Scientist: The target is a DUF1488 family protein from Oricola, possibly just one domain of it: MALKFLDDMSYFDHRRQQMRFVAHDGSKAVSFRIELDAFYSPGIEDSGGETDYLGAFYQNLDAIHAAAQAAYQKGGRSSYFLSNEDLRS

The starting binder is a nanobody, numbered sequentially rather than by an antibody scheme: QVQLQESGGGLVQPGGSLRLSCAASGSISSSDVVGWYRQAPGKQREPVAISTARYPPAYAEPVKGRFTISRDNAQNKVYLQMNSLKPEDTAVYYCWLYESRRGSNSWGQGTQVTVSS

Co-folded model of the target and the binder:
Amino acid sequence: MALKFLDDMSYFDHRRQQMRFVAHDGSKAVSFRIELDAFYSPGIEDSGGETDYLGAFYQNLDAIHAAAQAAYQKGGRSSYFLSNEDLRS
Amino acid sequence: QVQLQESGGGLVQPGGSLRLSCAASGSISSSDVVGWYRQAPGKQREPVAISTARYPPAYAEPVKGRFTISRDNAQNKVYLQMNSLKPEDTAVYYCWLYESRRGSNSWGQGTQVTVSS
């Protein structure tokens, strides 16, 4: 079952320190949250901030989408949480 | 893949303003994400402004209140208005586009901004 990701609906949740993003499986909406440390590692000169997190998210989106797709294939749930271990695949 | 070309860079005195433009060779969709990055000498390229169209733009802390990203999808253009420029803003500025439909990133060739007295 292939997900169609809606990348313009992605945003950084400051309270949880997570990116939120969504996909569709046909008419079914599937939501994802991903921990910041799964895709972002501060560099020596990084100040840390929302633009850095968004930038890292979009630069790693192939891996993030693959992890989301793999998690979805197992269970067909409507809501998922991804960690750095999910991106190791 | 969309090609991006920046313009509007140049030499400006501290406190001055510049407006950068980015022309896209193809359509910019409302579902696309746009941004501006910069790279100062000896530093890594860093994002300064990112707009997702659905949410207020995100800005890097050093440029908040001074820089404004905007887009004109009908003209396939992205802009960066830079006010109250400081020597620390000296960098090559790159336009960036993420195309949601293709899942792809595109980068411009960069335009030099130099802030010096």
């Amino acid at each position: 079952m292939a997900l169609k990701f809606l990348d313009d609906m992605s945003y950084f949740d400051h309270r949880r320190q997570q990116m939120r993003f969504v996909a569709h499986d046909g008419s079914k909406a599937v939501s994802f949250r991903i921990e910041l440390d799964a895709f972002y590692s501060p560099g020596i000169e990084d100040s840390g901030g929302e633009t850095d997190y968004l930038g890292a998210f979009y630069q790693n989106l192939d891996a993030i989408h693959a992890a989301a797709q793999a998690a979805y294939q197992k269970g067909g749930r409507s809501s998922y949480f991804l960690s750095n271990e999910d991106l190791r695949s | 893949q969309v090609q991006l070309q920046e313009s509007g860079g140049g030499l400006v005195q501290p406190g001055g303003s510049l407006r950068l433009s980015c022309a896209a060779s193809g359509s910019i969709s409302s579902s696309d994400v746009v941004g501006w990055y910069r790279q100062a000498p000896g530093k890594q390229r860093e994002p300064v402004a990112i707009s997702t169209a659905r949410y207020p733009p995100a800005y890097a802390e050093p440029v908040k209140g001074r820089f404004t990203i905007s887009r004109d999808n009908a003209q396939n253009k992205v802009y960066l208005q830079m006010n109250s420029l400081k020597p620390e803003d000296t960098a090559v500025y790159y336009c960036w586009l993420y195309e949601s439909r293709r899942g792809s990133n595109s980068w411009g060739q960069g335009t030099q901004v130099t802030v010096s007295s």

Where does it sit?

Colleague: Its CDR2 covers target D8, M9 and Y11 and, with framework P47, reaches the helical target residues E50, T51 and L54. Binder V33, W96 and Y98 gather around target Y58. All structures and binding effects here are computed, and only experiments could confirm them.

Scientist: What happens with Y55V/S100D?

Colleague: It comes out far behind the start in the prediction, with no reliable pose. In CDR2, binder Y55 lies against target M9 and Y11, and valine has much less reach. In CDR3, aspartate puts a negative charge near target D7. Either could be responsible.

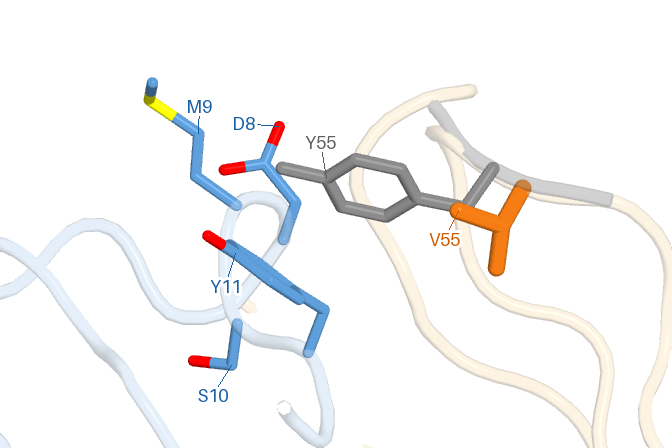
Binder Y55V near target D8, M9, S10 and Y11, with the old side chain gray, the new one orange and target residues blue. These views use one predicted model apiece and draw its polar contacts as dashes; the text follows the consensus of the predictions, so the two can differ.

Scientist: And R54W/S100V?

Colleague: Predicted affinity is lower than for the start. Binder R54 forms a salt bridge with target D8 and touches M9. Tryptophan instead rests on target S10 and Y11, hydrogen bonding to the S10 backbone, while binder V100 stays peripheral. Losing the charge pair may outweigh the gains, though binder Y55 also slips off target M9.

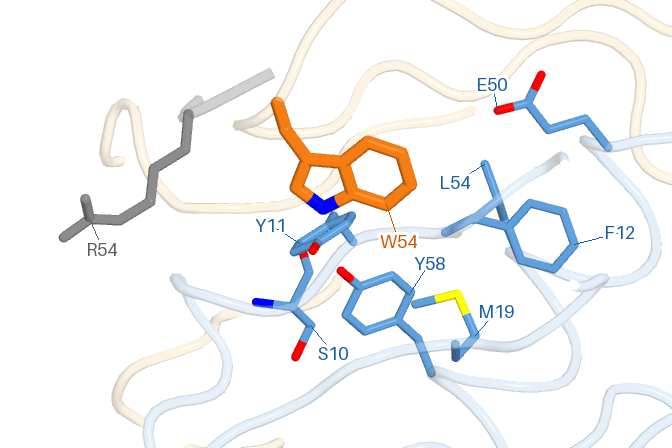
Binder R54W with target S10, Y11, F12 and nearby residues.

Scientist: How does S30Y/Y55I compare?

Colleague: It scores below the start. Position 30 in CDR1 only grazes target D8 with either side chain. Binder I55 keeps target Y11 but loses M9, and a new hydrogen bond from binder S100 to target D7 apparently doesn't compensate.

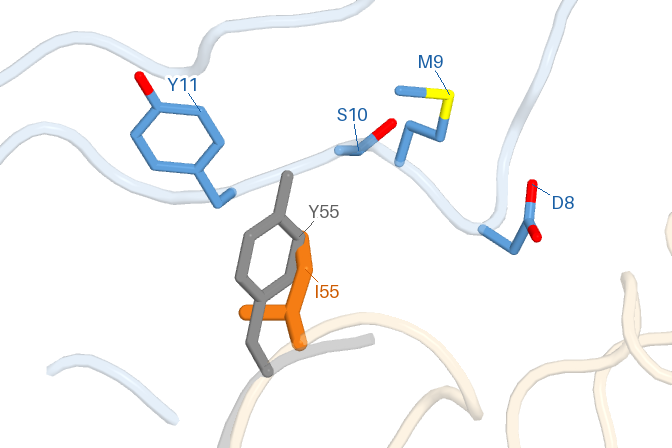
Binder Y55I beside target D8, M9, S10 and Y11.

Scientist: What about Y55W/Y59S?

Colleague: That comes out ahead in the prediction and becomes the running best. Binder W55 spans target M9, S10 and Y11, plausibly because its larger ring covers more surface. Binder position 59, also in CDR2, hardly meets target T51 before or after. Elsewhere, framework Y37 gains a hydrogen bond to target Q59, binder P47 and T52 pick up target D52 and L54 respectively, and binder Y98 lets go of target D7. Both changes carry forward, and their shares can't be separated.

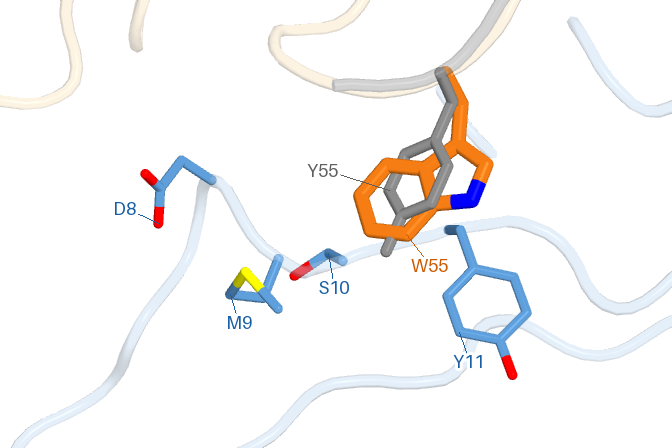
Binder Y55W alongside target D8, M9, S10 and Y11.

Scientist: On that background, what does W96V/N105K do?

Colleague: It is expected to hurt badly, and no convincing complex emerges. Both positions are in CDR3. In the running best, W96 lies against target Y58 and Q59, and N105 also meets Q59. Valine removes a broad aromatic surface, while lysine brings a charge beside an uncharged partner.

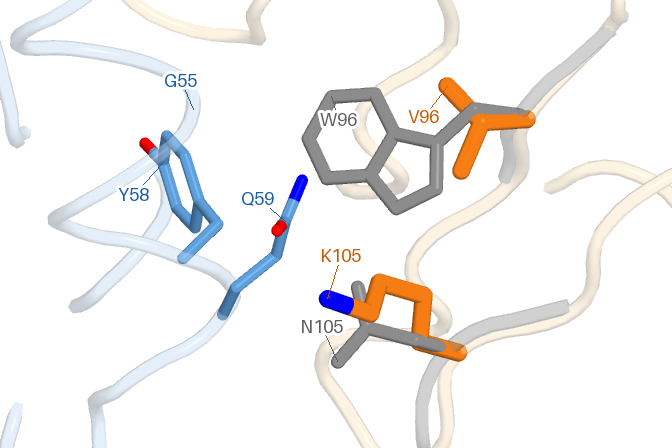
Binder W96V/N105K laid onto the earlier pose, near target G55, Y58 and Q59.

Scientist: How about T52Q/R54E in CDR2?

Colleague: It scores far below the running best. Binder Q52 keeps threonine's contact with target L54 and adds hydrogen bonds to target Y58 and the S10 backbone. But binder E54 all but loses target D8 and M9, perhaps repelled by the aspartate, and binder W96 and N105 come off target Q59. Extra hydrogen bonds don't guarantee a better design.

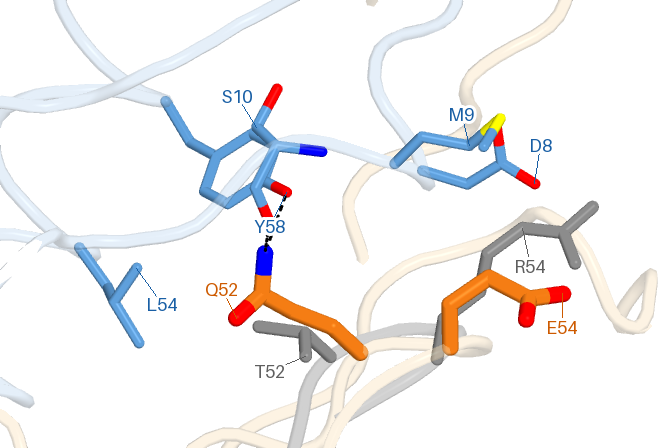
Binder T52Q/R54E among target D8, M9, S10, L54 and Y58.

Scientist: What is the result for R54S/A58L?

Colleague: Predicted affinity is much lower, and the placement is uncertain. Serine lacks the length and charge that binder R54 brings to target D8 and M9. Binder A58, in CDR2, sits against target E50, where leucine might crowd an acidic side chain.

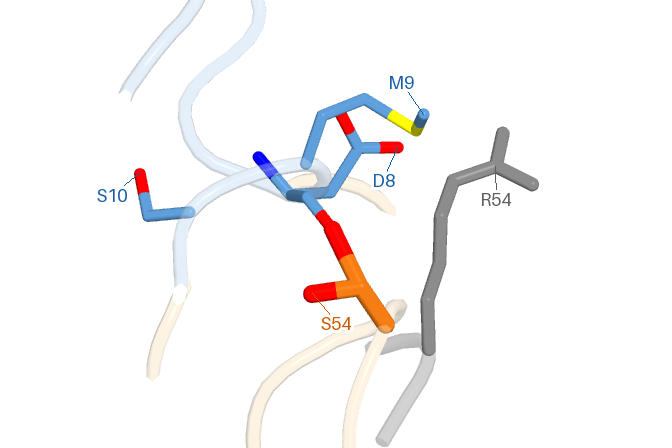
Binder R54S near target D8, M9 and S10.

Scientist: Where does I50E/Y98N land?

Colleague: Far behind in the prediction, without a dependable pose. Binder I50 in CDR2 rests on target T51 and L54, and binder Y98 in CDR3 on target Y58 and L61. A charge at the first position and a short amide at the second probably suit these largely nonpolar surfaces poorly.

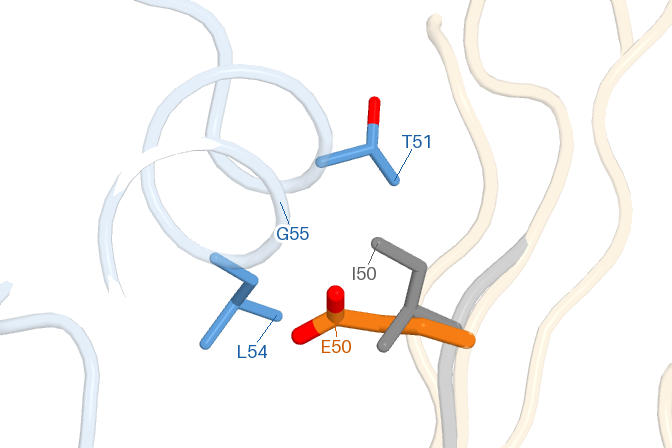
Binder I50E laid onto the earlier pose, beside target T51, L54 and G55.

Scientist: And T52L/R54V?

Colleague: The pair is expected to hurt severely, and the model can't settle on a pose. Leucine seems a reasonable partner for target L54, though it is bulkier than binder T52. Valine gives up arginine's reach toward target D8 and M9, which could mask any benefit.

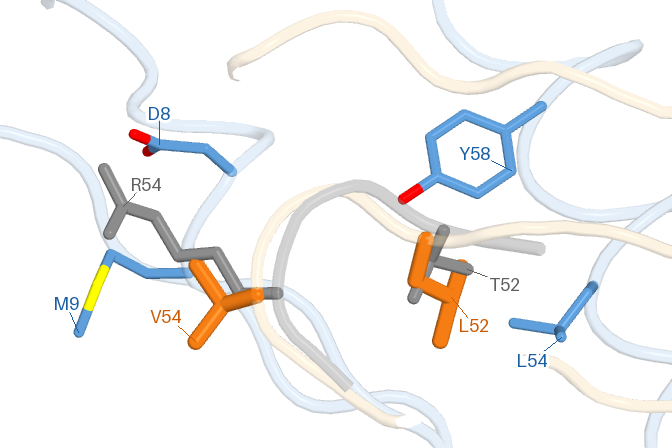
Binder T52L/R54V with target D8, M9, L54 and Y58.

Scientist: What does W55F/N105K give?

Colleague: Much lower predicted affinity, with no trustworthy placement. Phenylalanine offers target M9, S10 and Y11 a smaller ring than binder W55 does. Lysine again replaces the binder's asparagine beside target Q59. Both variants containing N105K fare poorly, but each also shrinks an interface tryptophan.

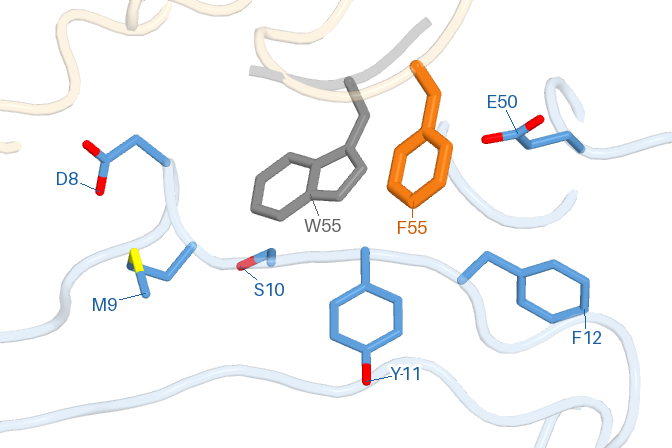
Binder W55F near target M9, S10, Y11 and their neighbors.

Scientist: How does I50V/R54E fare?

Colleague: It falls far behind in the prediction and has no clear pose. Valine trims just one carbon from the binder side chain facing target T51 and L54. The charge reversal near target D8 is the likelier cause, since T52Q/R54E shares it.

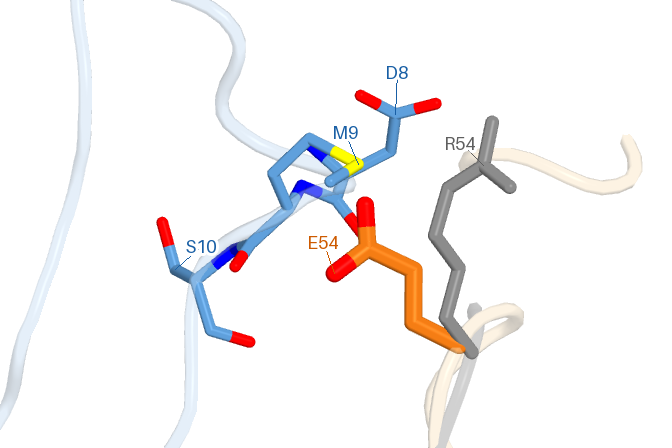
Binder R54E laid onto the earlier pose, near target D8, M9 and S10.

Scientist: What about S31Q/V33I in CDR1?

Colleague: It scores well below the running best. Binder Q31 makes fuller contact with target D8 than serine does, and binder I33 stays on target Y58. Farther off, binder P47 loses target D52, and binder W96 and N105 lose target Q59. The added bulk may shift the nanobody, but the local contacts don't explain so large a drop.

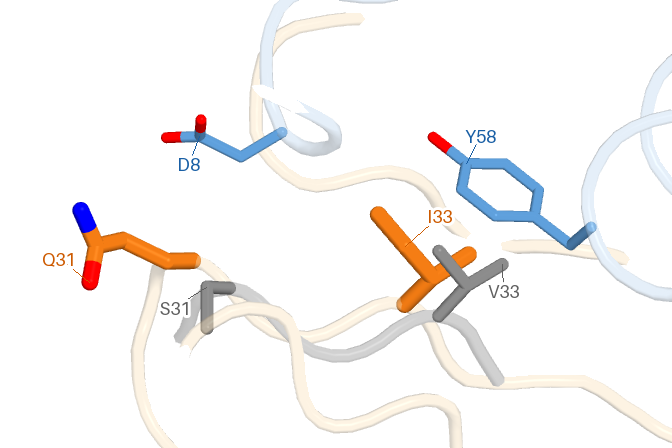
Binder S31Q/V33I beside target D8 and Y58.

Scientist: Then I50S/N105I?

Colleague: A large loss in predicted affinity, with the pose unresolved. Serine removes most of the binder's nonpolar surface against target T51 and L54. Isoleucine, facing target Q59, has none of asparagine's side-chain capacity for hydrogen bonding.

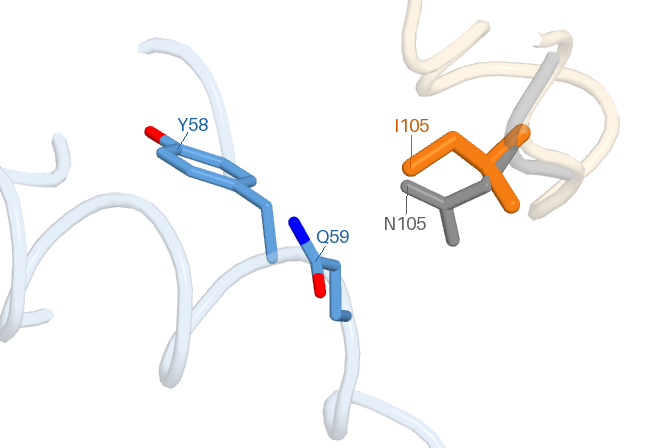
Binder N105I laid onto the earlier pose, next to target Y58 and Q59.

Scientist: Does I50N/N105L differ?

Colleague: It too comes out far behind in the prediction, with no credible pose. Asparagine is near isoleucine in size but puts a polar group against target L54, while leucine puts a greasy one beside target Q59. That suggests polarity matters at these positions, though neither is changed alone.

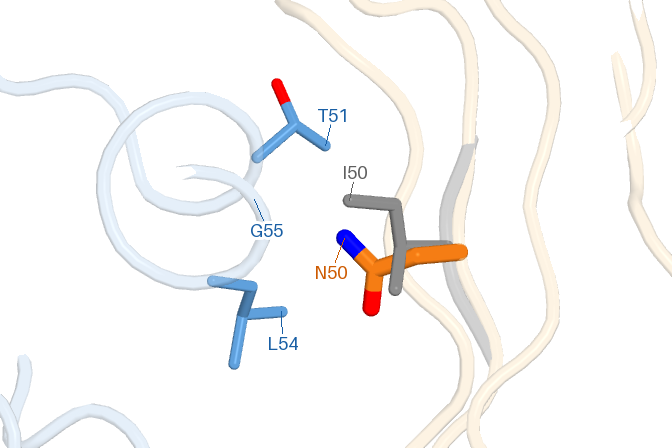
Binder I50N laid onto the earlier pose, by target T51, L54 and G55.

Scientist: What happens with R54G/Y98F?

Colleague: It is expected to hurt a great deal, and the complex is poorly defined. Glycine removes the binder side chain that meets target D8 and M9, and may loosen CDR2. Phenylalanine keeps a ring for target Y58 and L61 and drops only the hydroxyl, so I suspect the glycine more.

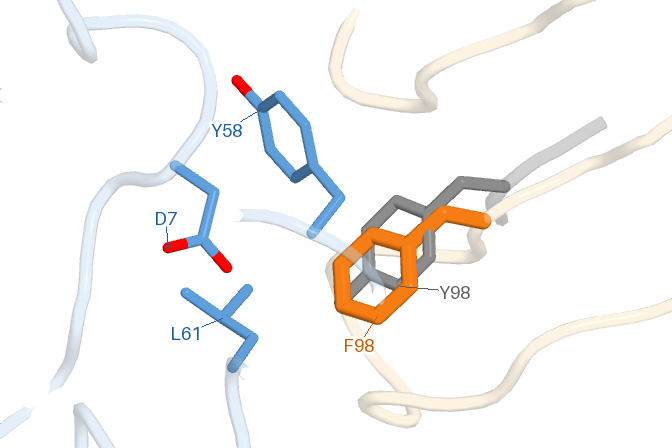
Binder Y98F with target D7, Y58 and L61.

Scientist: And Y98H/N105F?

Colleague: That scores far below the running best, again without a firm pose. Histidine offers target Y58 and L61 a smaller, more polar ring, and phenylalanine may be too bulky beside target Q59.

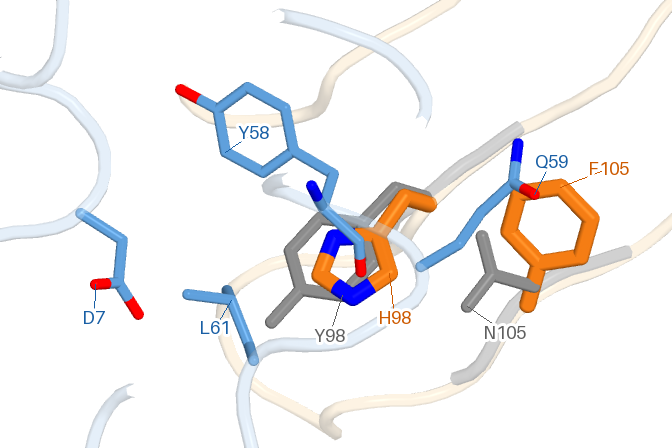
Binder Y98H/N105F laid onto the earlier pose, near target D7, Y58, Q59 and L61.

Scientist: How about S59Y/W96N?

Colleague: Predicted affinity drops sharply, and no placement is convincing. S59Y restores the binder's starting residue, at the fringe near target T51. W96N removes the large ring against target Y58 and Q59. That is the more plausible cause, since the start holds a pose with tyrosine at 59.

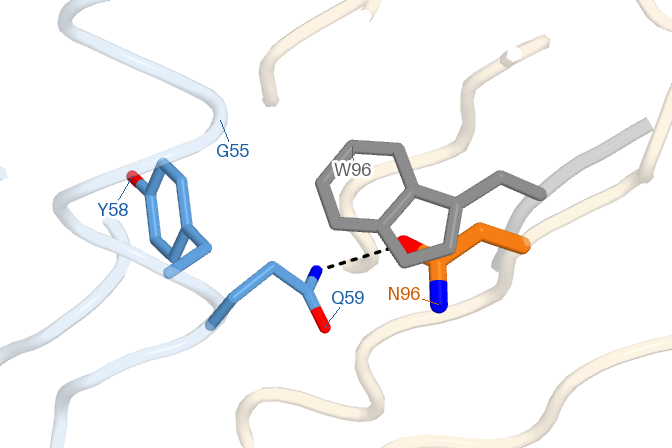
Binder W96N beside target G55, Y58 and Q59.

Scientist: What does A53P/W55N do?

Colleague: It comes out ahead in the prediction and becomes the running best. Binder N55 leaves tryptophan's patch on target M9, S10 and Y11, and instead touches target F12 and hydrogen bonds to its backbone. Binder R54 moves onto target S10 and Y11. Binder P53 and R54 both pack less against target D8, while binder S31 picks it up. Proline may stiffen CDR2 in this arrangement, with arginine covering the vacated surface, but neither change can take sole credit.

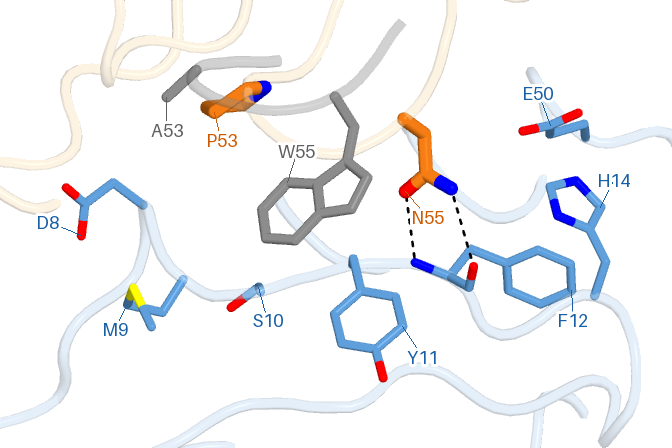
Binder A53P/W55N near target D8, M9, S10, Y11, F12, H14 and E50.

Scientist: Which design is best overall?

Colleague: That one, which differs from the start by A53P/Y55N/Y59S and has a moderately confident predicted interface: QVQLQESGGGLVQPGGSLRLSCAASGSISSSDVVGWYRQAPGKQREPVAISTPRNPPASAEPVKGRFTISRDNAQNKVYLQMNSLKPEDTAVYYCWLYESRRGSNSWGQGTQVTVSS

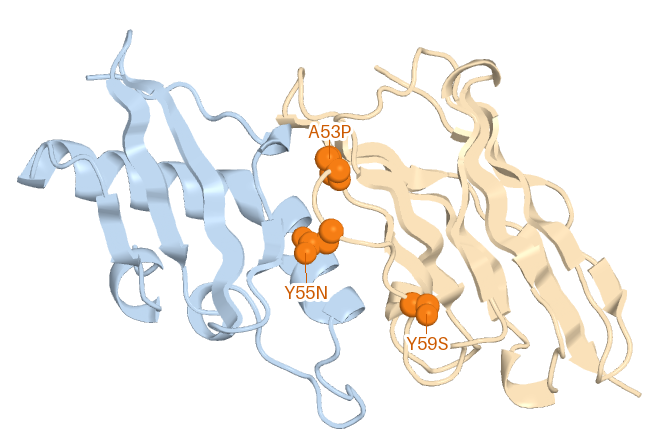
The final complex, with the target pale blue, the binder pale orange and side chains that differ from the start as orange spheres.

Scientist: So what does this target want from a binder?

Colleague: The predictions favor nonpolar and aromatic cover for its helical surface: binder I50 on target T51 and L54, and binder V33, W96 and Y98 around target Y58. Polar groups line the edges. In the final model, binder Y98 hydrogen bonds to target D7, binder Y37 to target Q59, and binder N105 to the backbone of target Y58.

Along target D8 to F12, they favor a long, positive arginine at binder 54, which ends up bonding to the D8 backbone and lying across M9, S10 and Y11. Binder 55 can supply broad coverage as tryptophan or, better still when paired with P53, a backbone hydrogen bond as asparagine.

They disfavor replacing binder R54, making I50 polar, shrinking W96 or Y98, putting greasy or charged residues at 105, and enlarging 31 and 33 together. Because every variant carries two changes, each of these preferences is an inference.